User: The target is a helix-turn-helix type 11 domain-containing protein from Fulvivirga, possibly just one domain of it, and the binder is an antibody Fv.

Target: MKGSKYLERIERTDRLIRKRRAGKAEDIAKRLGISKRSVFNMLRAMKEDFNAPIVFDRRLNTYRYTTEGSVVMTFVKDQDIKTLMSPCV

Starting binder: VH: QVQLQQPGTDLVKPGASVKLSCKASGYLIIVHSMHWVKQRPGQGLEWIGNIFARDDDINQNEKFKNKATLTVDKSSSTAYMHLSSLTSEDSAVYYCAILAEGFYYWGQGTTLTVSS VL: DIVMTQSQKFMSTSVGDRVSVTCKASQNIGNQLAWYQQKPGQSPKALIYSASNRASGVPDRFTGSGSGTDFTLTISDVQSEDLTEYFCEQLYNYPYTFGGGTKLEIK

The two are predicted to dock like this:
């Protein structure tokens, strides 16, 4: 699997989780055309490497974030770093 | 300091369209979602939708699906909401807001008056 | 859509009192609730997020409590500047929705 394909899958999964439309790991696997094991590995990586606050919500029967946000993968200039901290800073 | 700058007022005729702006200064617009909220005089607040500037992901209240169109210009850090086919029911204060840490940081609001 | 109900539109209170504003969700929203204060002619200001956490710069007299469907904003030692309007908002699922508001008035 190419590295760019994996990043694309993270981005797509991030959008589904934001929308509360990701479903269960099986549903994510079907949408992405990958194994359920690969989905669990990707979700773990999102939690551990990106600190994404992913939980499974049994009432909605889907993964969601506990705080609204997104996985951001972008180049940031040094002059812009302090504006990334908080709206109140 | 972060500020969300909105024009204070706009007066338009029924049937026209308007494009409301919300300029973020002192803040990278791609960090959090930008939200739009409607408040009619003497009434409560209605969530119109949000947009994530990083990937143009839009989540919109179905009630406003054919009324409001959300866009963002990342180069100018400006969010826009286009309102079409205006009627008197569109007369309201429209806020933009950044959702961060579980709550909104609000702009000052634009008072839109639709009058024949 | 998740309906947020603030059953009391108006509440009378006095400076120095303790008052509680309630908000009820039509379904379980966990702790995904925020409280806002709005003074006449101004934009809303955040008070409480995640049901019980005070936003930065908000006085200690404002506390939030509850989870699931029943939420409360409590103002202890009410000040004259607190005699204004309060809204809850659920941030659990789209579309996000607000309560109808509760206006605190001088008794």

Where is the site?

Model: It spans target helix residues R15, R18 and K19, strand residues D57 and R64, and loop residues including R20, R59, L60 and T66 to V72. Numbering runs sequentially along each chain. All structures and outcomes here are computed predictions, untested by experiment.

User: The first trial is heavy I30T + heavy L99F + light Y96T. Heavy I30 grazes target V72 and T74, heavy L99 packs against target E68, and light Y96 hydrogen-bonds to target R20 and E68. Is my colleague right to expect weaker binding?

Model: Yes, predicted binding is far weaker, with no reliable pose. Losing the tyrosine's hydrogen bonds may matter, but no substitution is isolated. The starting design remains the incumbent, the best so far.

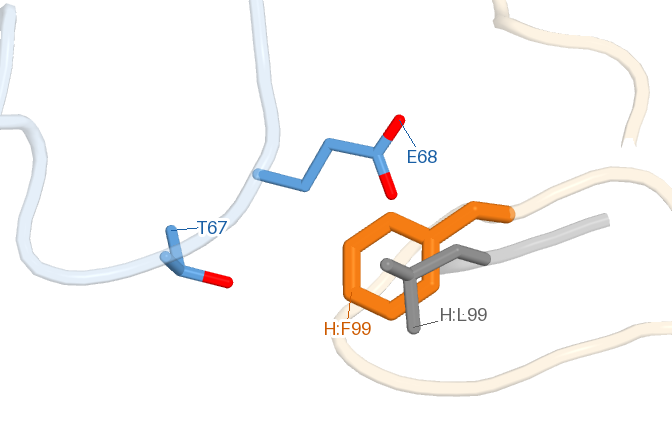
Heavy L99F near target T67 and E68, with the old side chain gray, the new orange and target residues blue. These views use one predicted model apiece and draw its polar contacts as dashes; some don't hold up in repeat predictions, and the text doesn't count them.

User: Heavy R54 forms a salt bridge with target E11 and contacts V71 and V72, close to R18. Is predicted binding better with heavy R54H?

Model: Yes, better, and this becomes the incumbent. Histidine hydrogen-bonds to target S70 and still rests against V72. Relieving repulsion from target R18 probably outweighs the lost salt bridge.

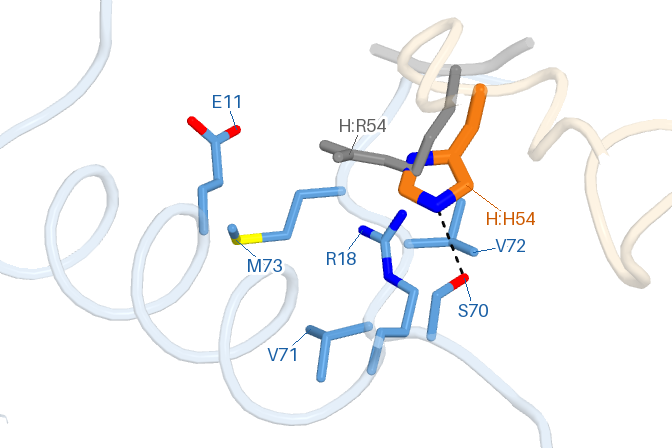
Heavy R54H with target E11, R18, S70 and V72.

User: Light N28 touches target R59, light Y92 contacts target R20, D57, L60 and R64, and light Y96 bridges target R20 and E68. How would you classify light N28R + Y92L + Y96L?

Model: Strongly detrimental to predicted affinity. The arginine meets like charge at target R59, L92 keeps only its backbone bond to target R20, and L96 has no stable contact. Each could contribute.

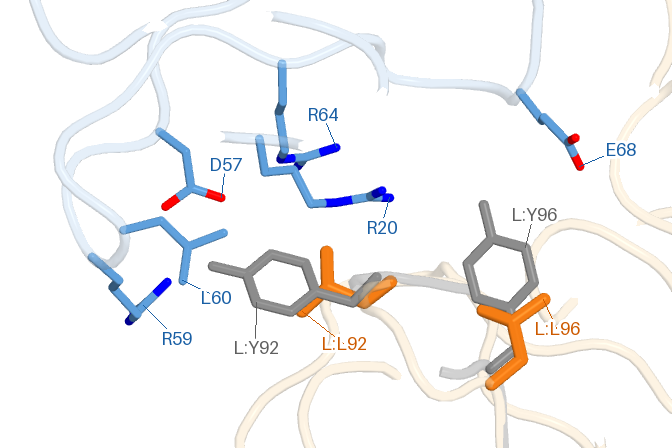
Light Y92L + Y96L with target R20, D57, R64 and E68.

User: Heavy G26 brushes target L84. Does heavy G26A weaken binding, as my colleague suspects?

Model: No, predicted binding is comparable, so the incumbent stays. Alanine only skims target D80, suggesting a peripheral position.

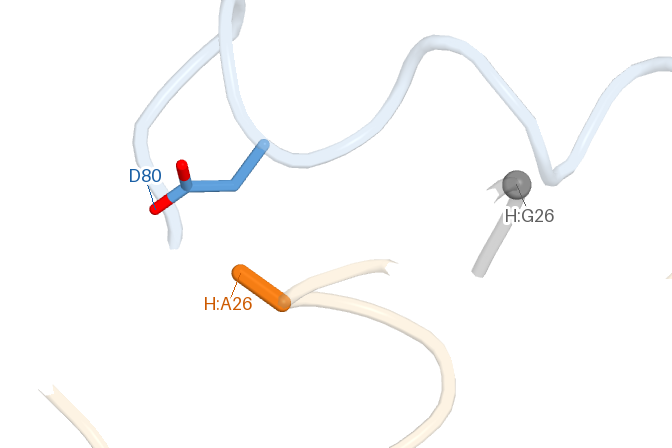
Heavy G26A near target D80, with the old binder overlaid on the new pose.

User: Heavy S33 hydrogen-bonds to target E68. Does heavy S33K improve binding?

Model: No, it is predicted to be far worse, and no credible pose emerges. Although lysine complements glutamate's charge, it is probably too long for this crowded spot.

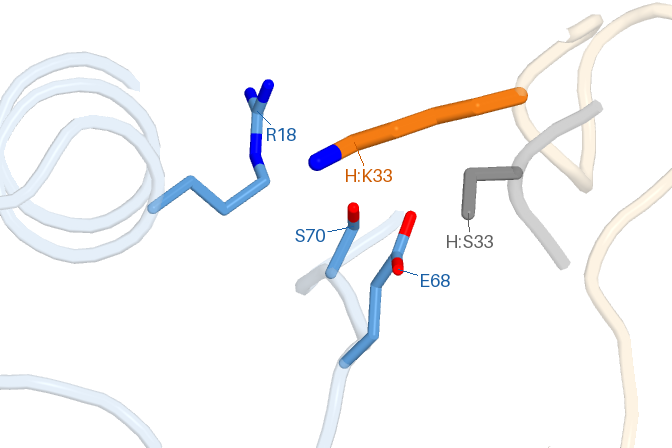
Heavy S33K with target R18, E68 and S70.

User: Heavy I30 lightly touches target V72, T74 and V76. Is heavy I30F enhancing, neutral or detrimental?

Model: Neutral in the predictions, and not kept. The ring packs against target V72 and T74, apparently to little benefit.

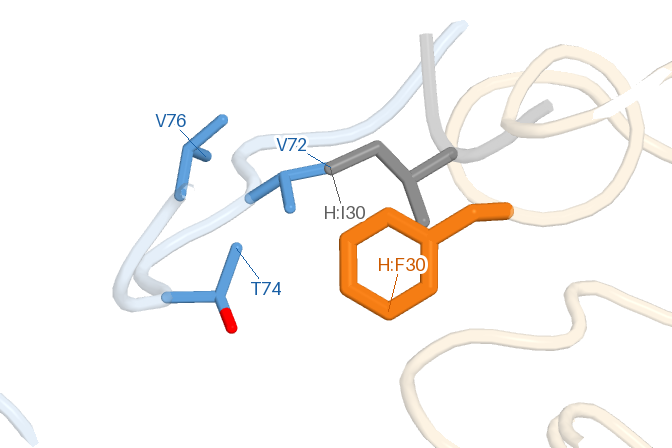
Heavy I30F with target V72, T74 and V76.

User: Heavy L99 lies against target E68. My colleague expects heavy L99P to bind more poorly. Do you agree?

Model: No, computed binding is comparable, and leucine stays. Proline also packs against target E68, so that contact seems not to require leucine.

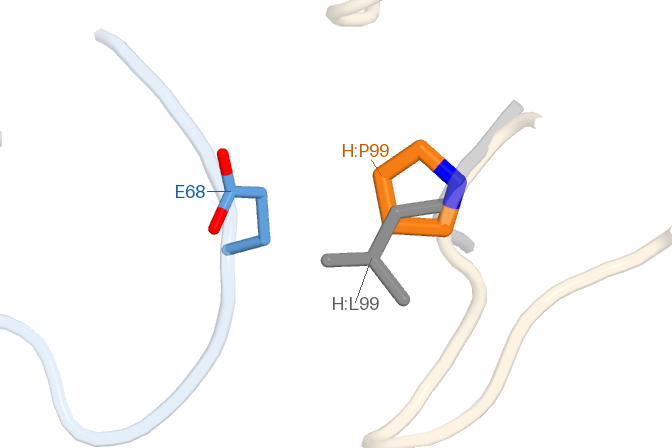
Heavy L99P beside target E68.

User: Does heavy L99D, replacing that same leucine, bind better?

Model: No, about the same by prediction, so it is set aside. Aspartate keeps the packing but brings like charge near target E68. The contacts don't explain why that is tolerated.

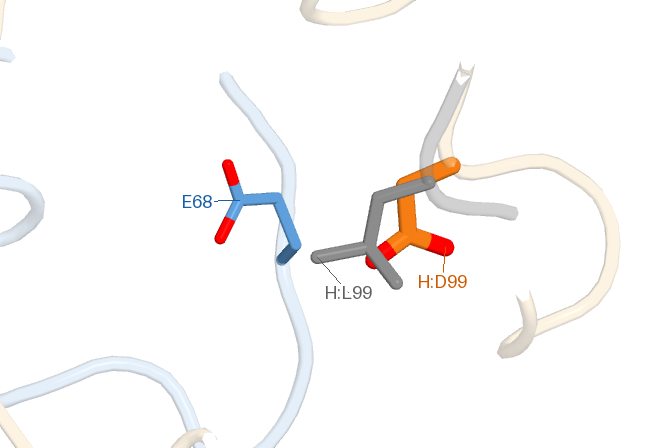
Heavy L99D beside target E68.

User: Heavy N50 hydrogen-bonds to target E68. How does heavy N50D rate?

Model: Neutral for predicted affinity, and not adopted. Aspartate makes no lasting contact, and heavy H35 also loses its bond to target E68. These bonds appear dispensable here.

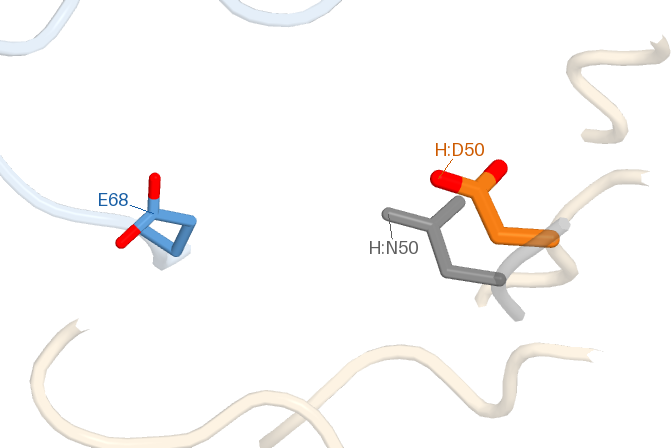
Heavy N50D beside target E68.

User: Is my colleague right that heavy N50Y, at the same asparagine, weakens binding?

Model: Yes, predicted binding is weaker. Tyrosine only grazes target R18, K19 and E68, while heavy H35 and F52 lose contacts with E68 and heavy N59 loses its bond to K19. Since aspartate is tolerated, bulk is the likely problem.

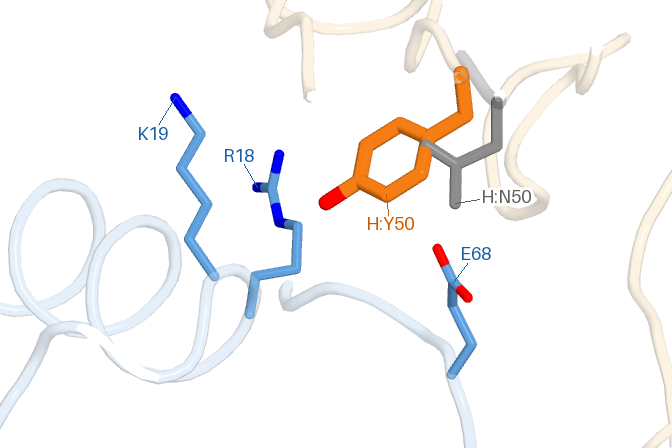
Heavy N50Y with target R18, K19 and E68.

User: Heavy L99 touches target E68, light N28 touches target R59, and light G30 has no steady partner. Does heavy L99Y + light N28W + light G30D bind better?

Model: Yes, predicted binding improves, making this the incumbent. Y99 adds a hydrogen bond to target T67, W28 packs against target R59, and D30 forms a salt bridge with target R64. Aromatic rings and acids both suit arginines, but the credit cannot be divided.

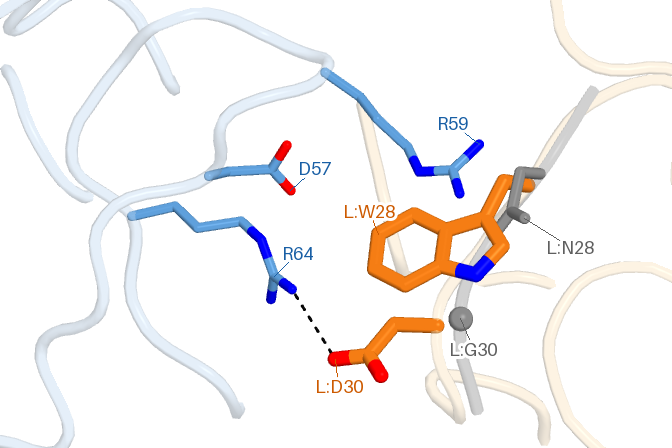
Light N28W + G30D with target D57, R59 and R64.

User: Heavy F52 packs against target R18, G69 and S70, heavy D57 pairs with target R18 and K19, and light Y92 contacts target R20, D57, L60 and R64. How would you classify heavy F52Y + heavy D57E + light Y92V?

Model: Detrimental to predicted affinity. Y52 gains hydrogen bonds to target E68 and G69, but E57 loses the salt bridge to target R18, and V92 keeps only the backbone bond to target R20. The losses plausibly dominate.

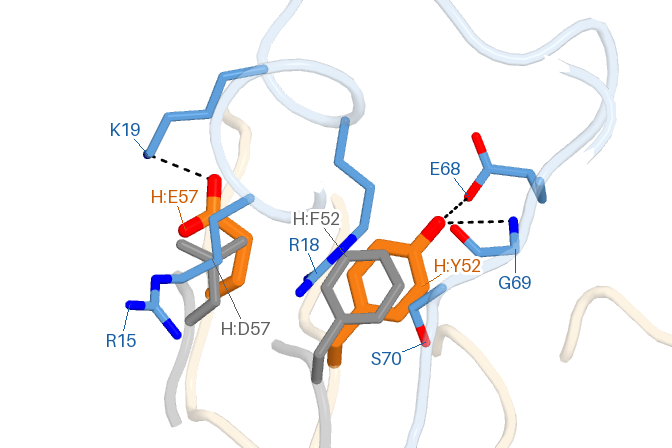
Heavy F52Y + D57E with target R18, K19, E68 and G69.

User: Heavy Y99 contacts target T67 and E68, light W28 target R59, and light Q32 target T66. Does heavy Y99E + light W28N + light Q32N weaken binding, as my colleague thinks?

Model: Yes, greatly, according to the predictions. E99 loses the bond to target T67 and sits near E68's like charge, N28 hydrogen-bonds to target R59, and the shorter N32 hardly reaches target T66. Aspartate is tolerated at heavy 99, so charge alone may not explain this.

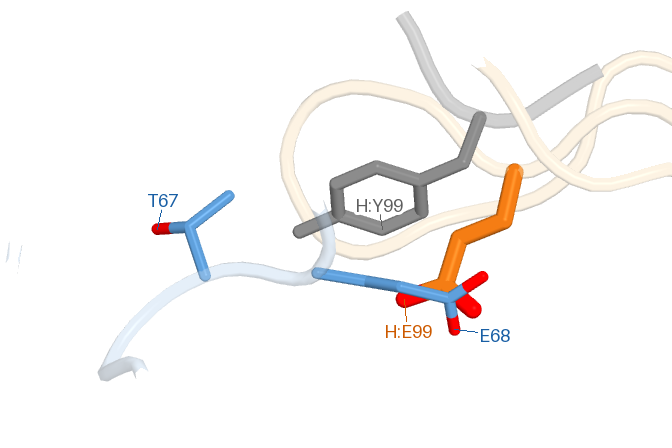
Heavy Y99E with target T67 and E68.

User: Heavy F52 lies against target R18, G69 and S70, heavy H54 contacts target S70 and V72, and light W28 touches target R59. Is binding better with heavy F52E + heavy H54Y + light W28N?

Model: No, it is predicted to be far worse, without a dependable pose. Swapping a packed ring for an acid near target E68 is one possible cause.

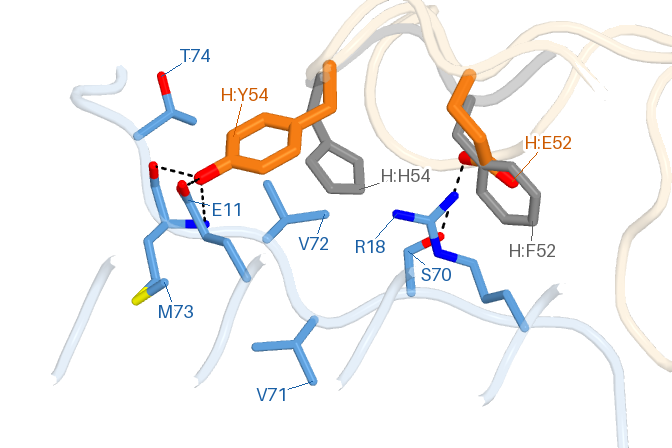
Heavy H54Y + F52E with target R18, S70 and V72.

User: Is heavy F52Y alone, at that ring against target R18, G69 and S70, enhancing, neutral or detrimental?

Model: Enhancing in the predictions, so it becomes the incumbent. The ring keeps its packing and now also touches and hydrogen-bonds to target E68, probably through the added hydroxyl. The earlier loss with F52Y therefore likely comes from its companion substitutions.

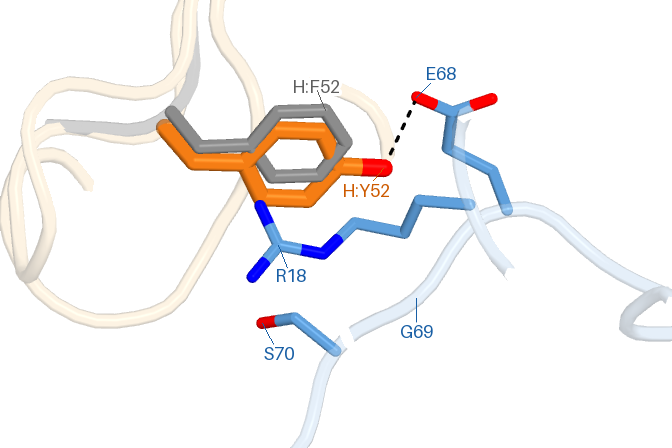
Heavy F52Y with target R18, E68, G69 and S70.

User: Light Y96 hydrogen-bonds to target R20 and E68. Is my colleague right that light Y96R binds more poorly?

Model: Yes, predicted binding is much poorer. Arginine forms a salt bridge with target E68 but sits near R20's positive charge, and heavy Y52 loses its bond to E68. A neutral hydroxyl seems better suited between opposite charges.

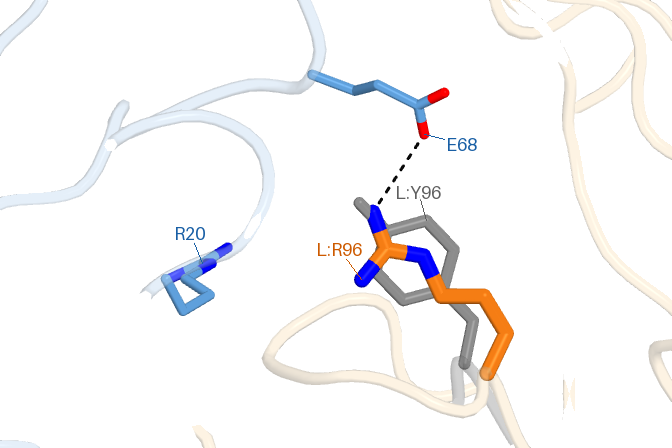
Light Y96R with target R20 and E68.

User: Light Y92 bonds to target R20 and D57 and packs against D57, L60 and R64. Does light Y92V alone improve binding?

Model: No, predicted binding is far worse. Valine keeps the backbone bond to target R20 and touches R64, but loses D57 and L60. It probably lacks both the reach and the hydroxyl needed here.

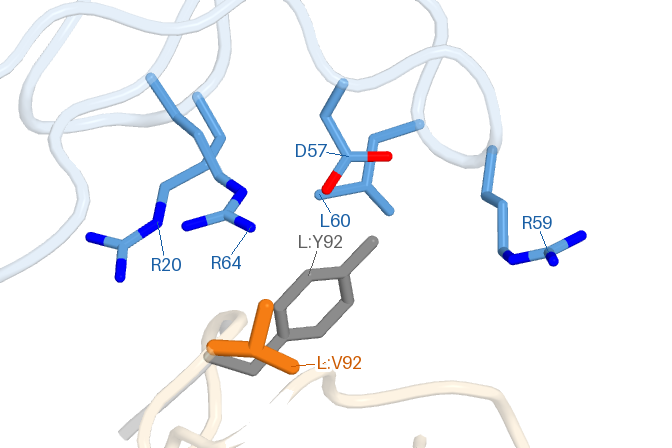
Light Y92V with target R20, D57, L60 and R64.

User: Heavy D57 packs against target R15 and R18 and forms salt bridges with R18 and K19. How does heavy D57M rate?

Model: Detrimental to predicted affinity. Methionine packs against target R15, R18 and K19 but cannot pair with their charges, which likely explains the drop.

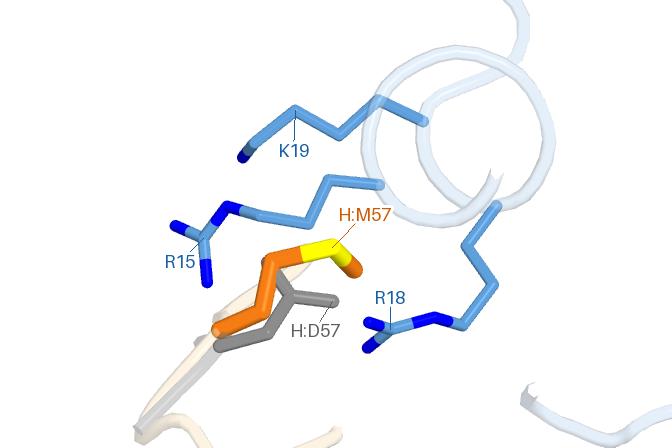
Heavy D57M with target R15, R18 and K19.

User: Which design is best overall?

Model: The one carrying heavy F52Y + R54H + L99Y and light N28W + G30D. Its modelled interface is confident, and its predicted binding is far better than the starting design's.

Final binder: VH: QVQLQQPGTDLVKPGASVKLSCKASGYLIIVHSMHWVKQRPGQGLEWIGNIYAHDDDINQNEKFKNKATLTVDKSSSTAYMHLSSLTSEDSAVYYCAIYAEGFYYWGQGTTLTVSS VL: DIVMTQSQKFMSTSVGDRVSVTCKASQWIDNQLAWYQQKPGQSPKALIYSASNRASGVPDRFTGSGSGTDFTLTISDVQSEDLTEYFCEQLYNYPYTFGGGTKLEIK

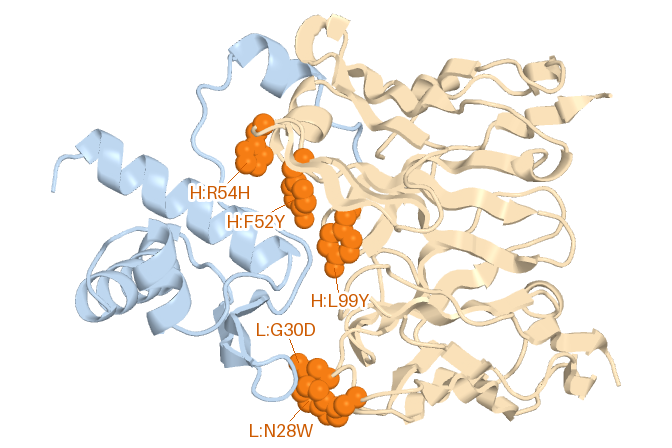
The final complex, with the target pale blue, the binder pale orange and side chains that differ from the start as orange spheres.

User: What does this target want from a binder?

Model: The predictions favor surrounding target E68 with neutral hydrogen-bonding side chains: a small serine at heavy 33 and tyrosines at heavy 52 and light 96, the latter also reaching target R20. They favor tyrosine at light 92 against target D57, L60 and R64, aspartate at heavy 57 against target R18 and K19, and histidine over arginine at heavy 54. Heavy Y99, light W28 and light D30 are supported only as a group, while heavy 26 and 30 show little sensitivity.

The predictions disfavor long positive side chains at heavy 33 or light 96, despite the nearby target E68, as well as bulk at heavy 50, a small aliphatic residue at light 92, and trading heavy D57's charge for hydrophobic packing.